# Designing a minibinder against a bacterial glyoxalase-family protein

The target is a bacterial glyoxalase/bleomycin resistance protein/dioxygenase.

Target sequence: MSVRTVTHLNFRGQARDALHFYRQALAGQLTLVSYGDAGQPGLAADPSHVIWGQVATDAGFHVMAYDVQADLPWNPGENAFFISLRCDSEDEARTLWNALGEGGTVREPMGPSPWSPLYGKLEDRFGVIWLIDVAVAYR

Starting binder sequence: QIKVEVDSDSEDDDGKVEAIERLARFLRSAKGQSVASIQQELSHAFSAGLSERQVLAIVRRAQRQ

Co-folded model of the target and the binder:
Amino acid sequence: MSVRTVTHLNFRGQARDALHFYRQALAGQLTLVSYGDAGQPGLAADPSHVIWGQVATDAGFHVMAYDVQADLPWNPGENAFFISLRCDSEDEARTLWNALGEGGTVREPMGPSPWSPLYGKLEDRFGVIWLIDVAVAYR
Amino acid sequence: QIKVEVDSDSEDDDGKVEAIERLARFLRSAKGQSVASIQQELSHAFSAGLSERQVLAIVRRAQRQ
């Protein structure tokens, strides 16, 4: 089976800033196209809003994002979705924690947990909730 | 400044040519293009290795037609 999954993080005007933030936090590659650049300036409240963008790393991190059209409802919800980052080491986990947590809110402080030597939960400055832990083998 | 190319004799060149043609064909179709269809074609183009500059050039050519 060759199916692949990519998360779409949808916003209402913040997608550009969020993708730049994730590029910096993950040391990733950013690509984005605005509604204006795609020849569709009338579909968004601002032609500079993002019709499609992504951040990807060689290590397998990959998210896509866009700014939902002004004439569609947009509701990010409350606790409906979290993103888990499973790290290979404590150093990697702490690096991502510090970067993604800048300007955000700690929901569960990073520390030991029953399933990982290091686990924490944060809400980033765009309202996205990240669970960051060190992956352990239970096999 | 000249960048080092990695692709001169690889399948990546053929994949990029196909992606350029596919995106250009999509943009020329004159069909009502939904946000979802535009996103699919942009995702395909960038997955095939096109740069932002290449994609924008293709869009600009299609807008002149």
């Amino acid at each position: 089976m060759s199916v692949r999954t990519v998360t779409h993080l949808n916003f209402r005007g913040q997608a550009r800033d969020a993708l730049h933030f994730y590029r910096q936090a993950l040391a990733g590659q950013l690509t984005l196209v605005s509604y204006g650049d795609a020849g569709q300036p009338g579909l968004a409240a601002d032609p500079s809003h993002v019709i499609w963008g992504q951040v990807a790393t060689d290590a397998g991190f990959h998210v896509m994002a866009y700014d939902v059209q002004a004439d569609l409802p947009w509701n990010p919800g409350e606790n409906a979705f979290f993103i888990s980052l499973r790290c290979d080491s404590e150093d990697e986990a702490r690096t991502l924690w510090n970067a993604l947590g800048e300007g955000g809110t700690v929901r569960e402080p990073m520390g030991p947990s029953p399933w990982s030597p290091l686990y924490g939960k944060l809400e980033d400055r765009f309202g996205v909730i990240w669970l960051i832990d060190v992956a352990v083998a239970y096999r | 400044q000249i960048k080092v190319e990695v692709d001169s004799d690889s399948e990546d060149d053929d994949g990029k040519v196909e992606a350029i043609e596919r995106l250009a064909r999509f943009l020329r179709s004159a069909k009502g293009q939904s946000v979802a269809s535009i996103q699919q074609e942009l995702s395909h183009a960038f997955s095939a290795g096109l740069s932002e500059r290449q994609v924008l050039a293709i869009v600009r050519r299609a807008q002149r037609q």

All structures and binding effects here are computed predictions, not experimental measurements.

## 1. E5->P

Is predicted binding lost with E5->P? No, it is about the same. Binder position 5 lies in a loop, where neither glutamate nor proline keeps in touch with the target, which probably explains the tolerance. The starting design remains the parent sequence, the best so far, on which the next candidate is built.

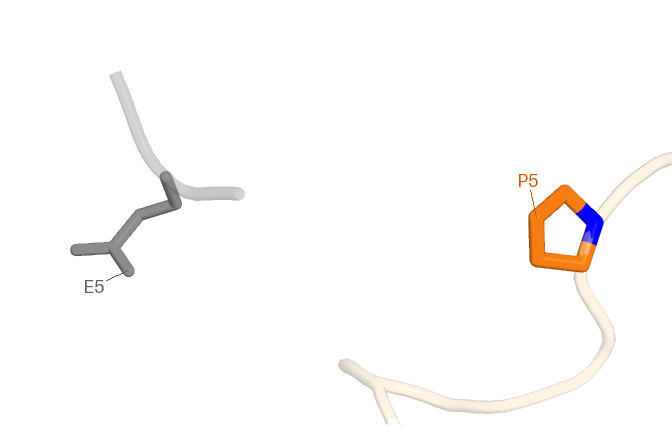
E5->P, with the old binder laid onto the new pose, the old side chain gray and the new orange; target residues, blue in close-ups, are too distant to be drawn. Each close-up shows one of several predicted models, with close polar atoms joined by dashes; the description keeps to bonds found in a majority of the models.

## 2. Q39->M/L42->M

Would you call Q39->M/L42->M favourable for binding? No, the prediction is unfavourable. In the binder's second helix, Q39 hydrogen-bonds to the backbone of target I51 and rests against target W52 and Y66, while L42 meets target V33 and W52.

The candidate cannot be placed reliably on the target. Methionine lacks glutamine's amide, so a lost hydrogen bond is plausible, but either change could be responsible. We keep neither.

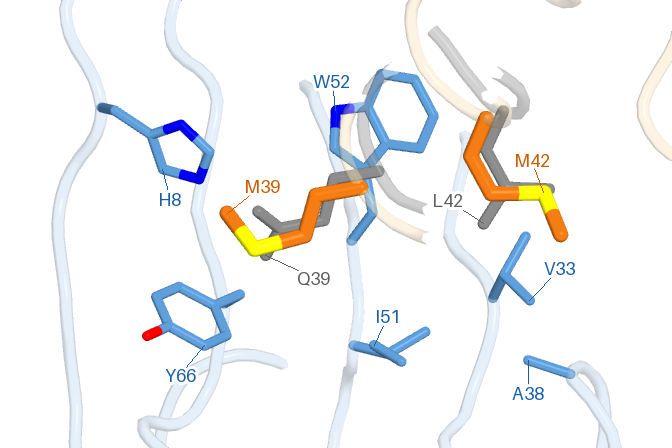
Q39->M/L42->M, with target H8, V33, A38, I51, W52 and Y66.

## 3. F46->L/Q63->L

We need a binder at least as good as the parent sequence, so does F46->L/Q63->L clear that bar? No, it is predicted to fall short. Binder F46, in the second helix, lies against target T31, V33 and W52; binder Q63, in the third, only grazes target G36 and G39.

With both changes, the binding arrangement becomes uncertain. Leucine may cover the target's strands less well than an aromatic ring, though we cannot separate that from the change at 63.

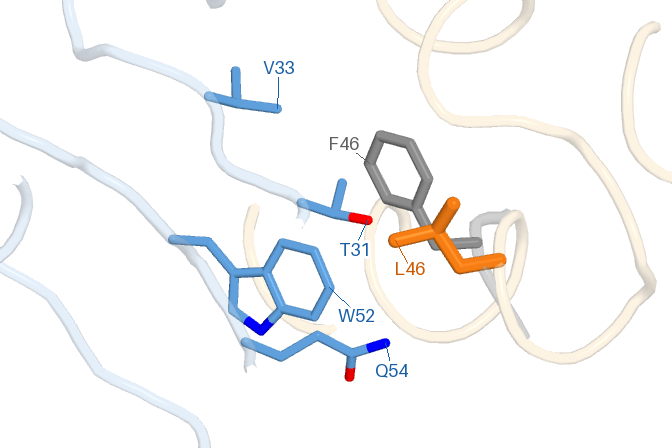
F46->L, with target T31, V33, W52 and Q54.

## 4. Q39->I

What effect should we expect from Q39->I? It is expected to diminish binding. Isoleucine's branched hydrocarbon cannot reproduce glutamine's hydrogen bond to the target I51 backbone, and no dependable complex emerges. Because this change comes alone, it suggests that a greasy side chain beside target W52 and Y66 is not enough.

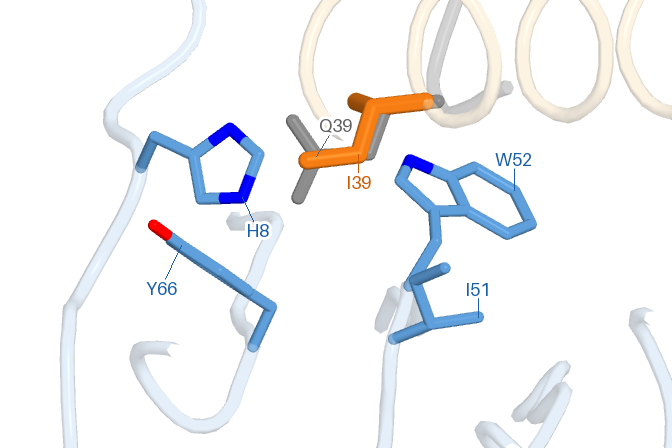
Q39->I, with target H8, I51, W52 and Y66.

## 5. V35->H

Is V35->H bad news for binding? Yes, the prediction says it is. Binder V35, early in the second helix, nestles among target I51, Y66 and Q69. Histidine leaves the binder's placement unresolved, perhaps because a larger, more polar ring fits poorly there. Valine stays.

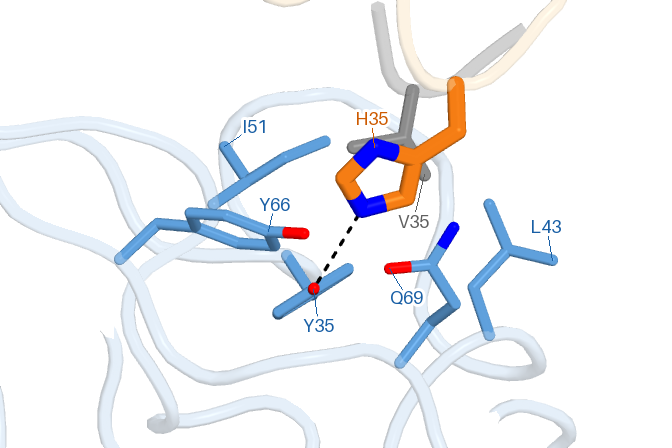
V35->H, with target Y35, L43, I51, Y66 and Q69.

## 6. A57->E

Do we lose binding with A57->E? No, predicted binding is roughly preserved. Position 57 is in the binder's third helix, but neither alanine nor glutamate makes lasting contact with the target, so the added charge seems to matter little. The parent sequence is unchanged.

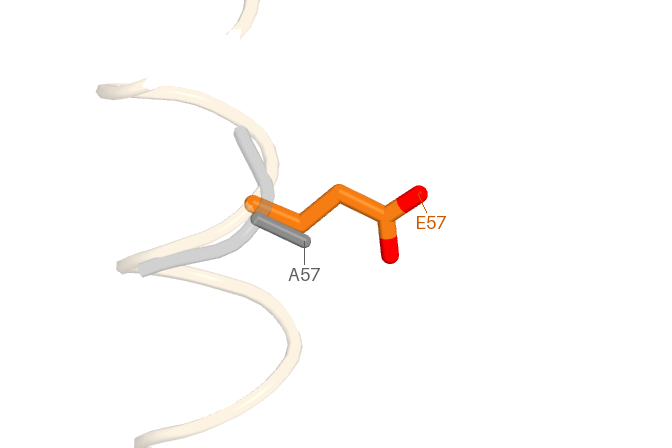
A57->E, with no target residue near enough to draw.

## 7. S43->F/F46->Y

Is S43->F/F46->Y a favourable pair of changes? No, it is modelled as unfavourable for binding. Binder S43 and F46 both lean on target W52 from the second helix, with F46 also reaching target T31 and V33.

The candidate has no trustworthy docked position. Phenylalanine might crowd the tryptophan, or tyrosine might bury a hydroxyl without a partner; this pair cannot tell us which, if either, applies.

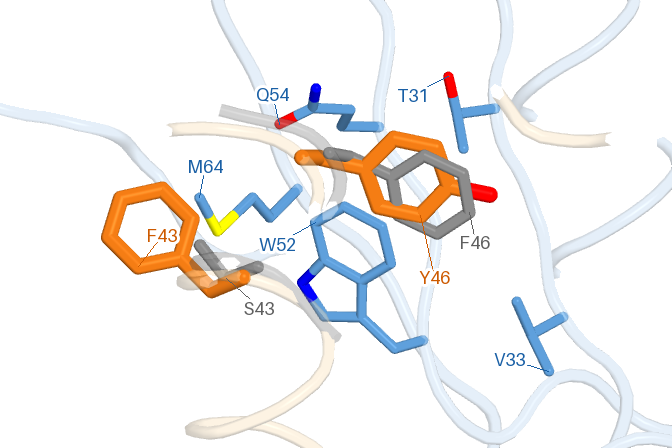
S43->F/F46->Y, with target T31, V33, W52, Q54 and M64.

## 8. Q39->W

Does Q39->W at least match the parent sequence? No, its predicted binding falls short. A bulky indole replaces the amide that bonds to the target I51 backbone, and the complex becomes uncertain. Methionine, isoleucine and tryptophan have now all appeared here in poorer candidates, suggesting that glutamine's slender shape and polar tip suit the site.

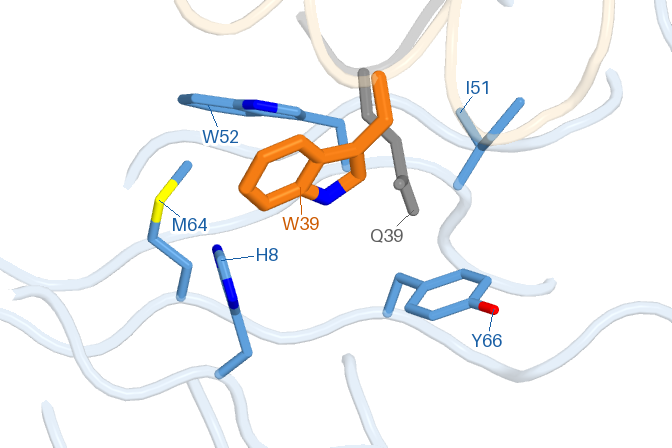
Q39->W, with target H8, I51, W52, M64 and Y66.

## 9. I38->A/F46->Y

In short, what should I38->A/F46->Y do to binding? It is expected to weaken it. Binder I38, in the second helix, touches target Q40 and I51, and alanine removes most of that side chain. Tyrosine again adds a hydroxyl to the ring facing target T31, V33 and W52.

The new contacts cannot be read reliably. Both candidates carrying F46->Y fare worse, which casts suspicion on it without isolating it.

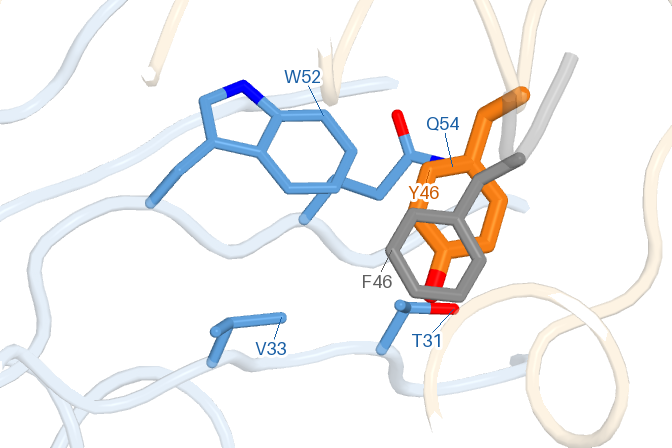
F46->Y, with target T31, V33, W52 and Q54.

## 10. L42->I/E52->V

Does L42->I/E52->V spell bad news? Yes, computed binding declines. Binder L42 sits against target V33 and W52. Binder E52, in the third helix, touches target T31 and hydrogen-bonds to the backbone of target L32.

No convincing arrangement is found for the candidate. Valine's side chain cannot hydrogen-bond, and both new residues branch close to the backbone, which helices tend to disfavour. Either change could contribute, and both are dropped.

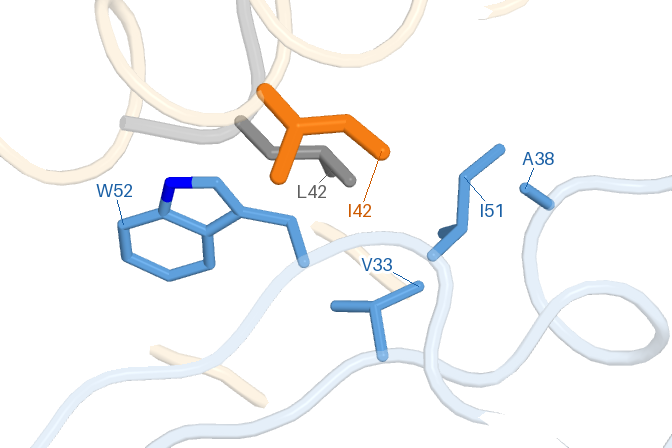
L42->I, with target V33, A38, I51 and W52.

## 11. Q33->P/I38->V

Is binding lost with Q33->P/I38->V? No, the prediction is a gain. Binder Q33, in a loop, only brushes target Q40, whereas proline settles against it. Binder V38 retains isoleucine's contacts with target Q40 and I51. Nearby, binder V35 now reaches target L43, and binder Q39 gains packing against target I51.

Proline may steady the loop, or the smaller valine may allow a closer fit. The credit belongs to the pair, and this candidate becomes the parent sequence.

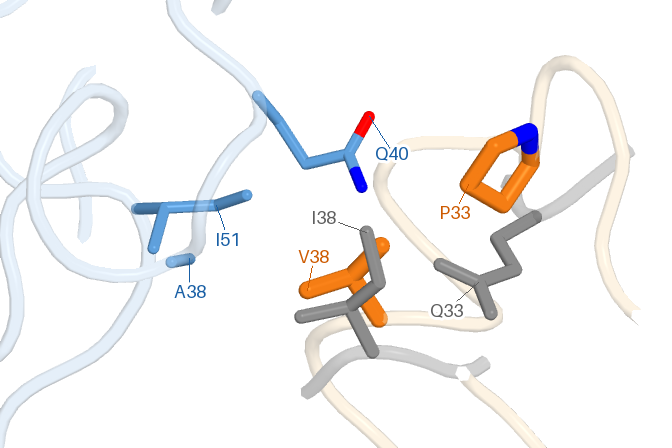
Q33->P/I38->V, with target A38, Q40 and I51.

## 12. S43->T

Would you judge S43->T favourable for binding? Yes, it is predicted to be favourable. Serine simply rests against target W52, while threonine forms a hydrogen bond to it. Both carry a hydroxyl, so threonine's extra methyl group may help orient that group toward the tryptophan. T43 joins the parent sequence.

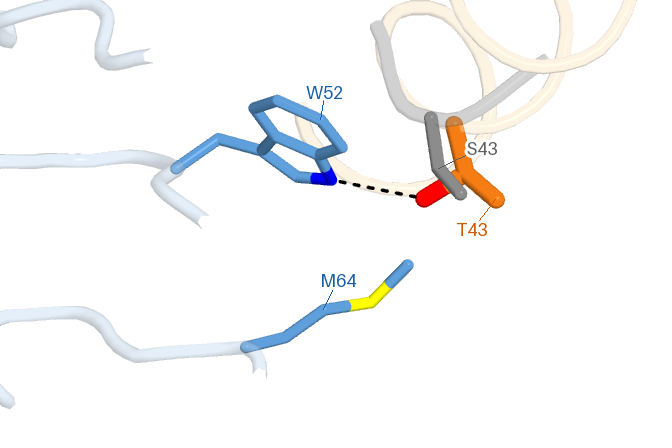
S43->T, with target W52 and M64.

## 13. V35->W

Does V35->W clear the bar set by this parent sequence? No, predicted binding falls far short. Binder V35 now fits among target L43, I51, Y66 and Q69. With tryptophan the binder finds no reliable seat, probably because the indole is too large for that space.

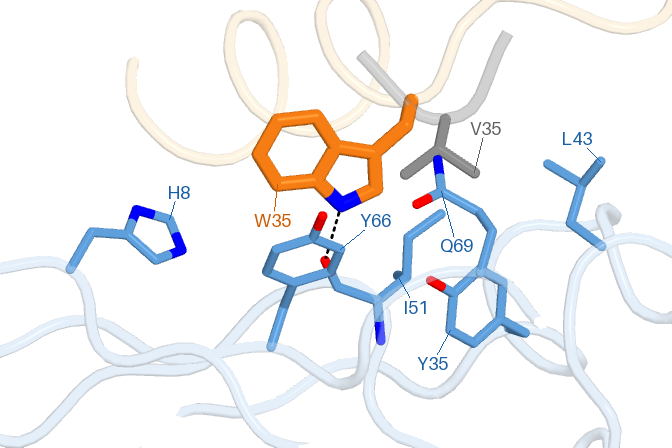
V35->W, with target H8, Y35, L43, I51, Y66 and Q69.

## 14. S34->F

What is the expected effect of S34->F? It is expected to diminish binding greatly. Binder S34 is a loop residue that just skims target L43, and phenylalanine leaves the complex ill-defined. So faint a contact does not explain so large a loss. Serine often caps the start of a helix, but such a role here is conjecture. We keep serine.

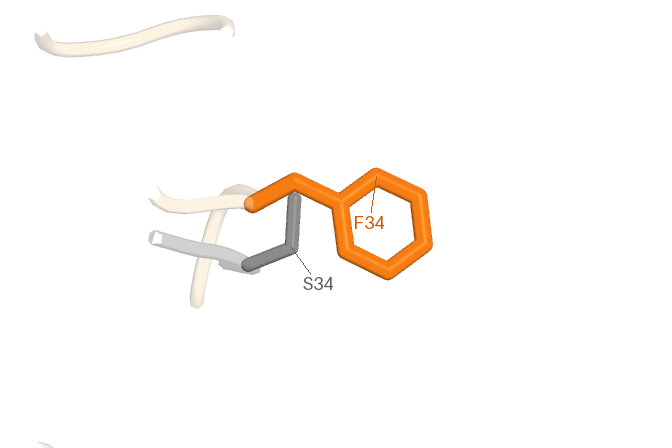
S34->F, with no target residue close enough to appear.

## 15. V35->Y

Should we take V35->Y as bad news? Yes, modelled binding is far worse. Valine's fit against target L43, I51, Y66 and Q69 again gives way to an uncertain placement. Histidine, tryptophan and tyrosine differ in polarity, yet all are larger than valine, making limited room the simplest inference.

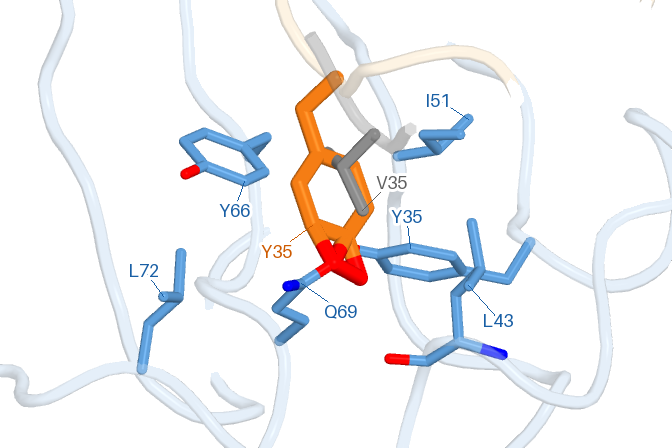
V35->Y, with target Y35, L43, I51, Y66, Q69 and L72.

## 16. L56->K

Does L56->K cost us binding? No, binding is predicted to improve. In the binder's third helix, L56 puts a hydrocarbon against the negatively charged target D37. Lysine keeps that contact, forms a salt bridge with D37 and hydrogen-bonds to the backbone of target L32. Its long chain seems to preserve the packing while its charged tip satisfies polar groups that leucine cannot. We keep K56.

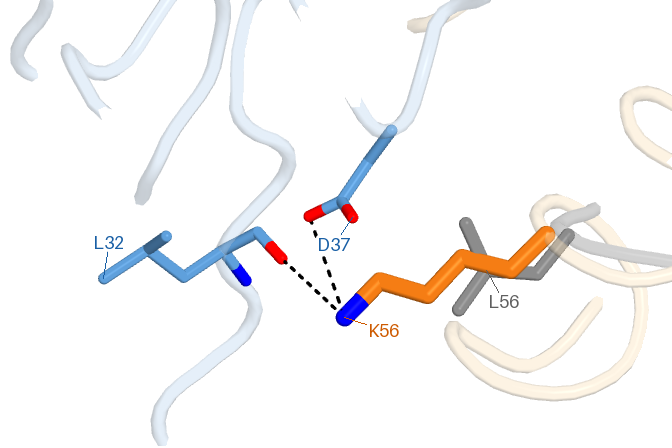
L56->K, with target L32 and D37.

## What this target wants from a binder

The best design carries Q33->P/I38->V/S43->T/L56->K. Its interface is modelled with confidence, and it is predicted to bind far better than the starting design.

Final binder sequence: QIKVEVDSDSEDDDGKVEAIERLARFLRSAKGPSVASVQQELTHAFSAGLSERQVKAIVRRAQRQ

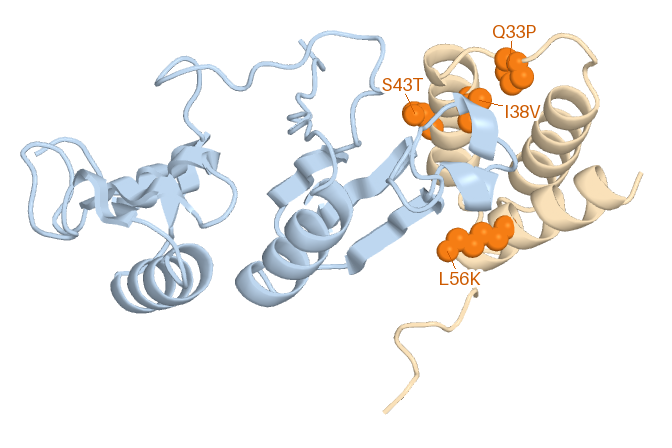
The whole final complex, with the target pale blue, the binder pale orange and side chains that differ from the start as orange spheres.

Along the binder's second helix, the predictions favour compact hydrophobic residues at 35 and 38: V35 against target L43, I51 and Q69, and V38 against target Q40 and I51. The benefit of V38 is seen only together with loop residue P33, which also meets target Q40. They also favour well-placed polar groups, with glutamine at 39 bonding to the target I51 backbone and threonine at 43 to target W52. Binder L42 and F46 supply hydrophobic cover for target V33 and W52.

In the third helix, the favoured design offers the target L32 backbone polar partners in E52 and K56, pairs that lysine's positive charge with target D37, and rests V59 against target A38.

The predictions argue against bulky rings at binder position 35, phenylalanine at 34 and hydrophobic replacements for Q39. Replacing binder L42, F46 or E52 also looks risky, although that evidence comes only from paired changes.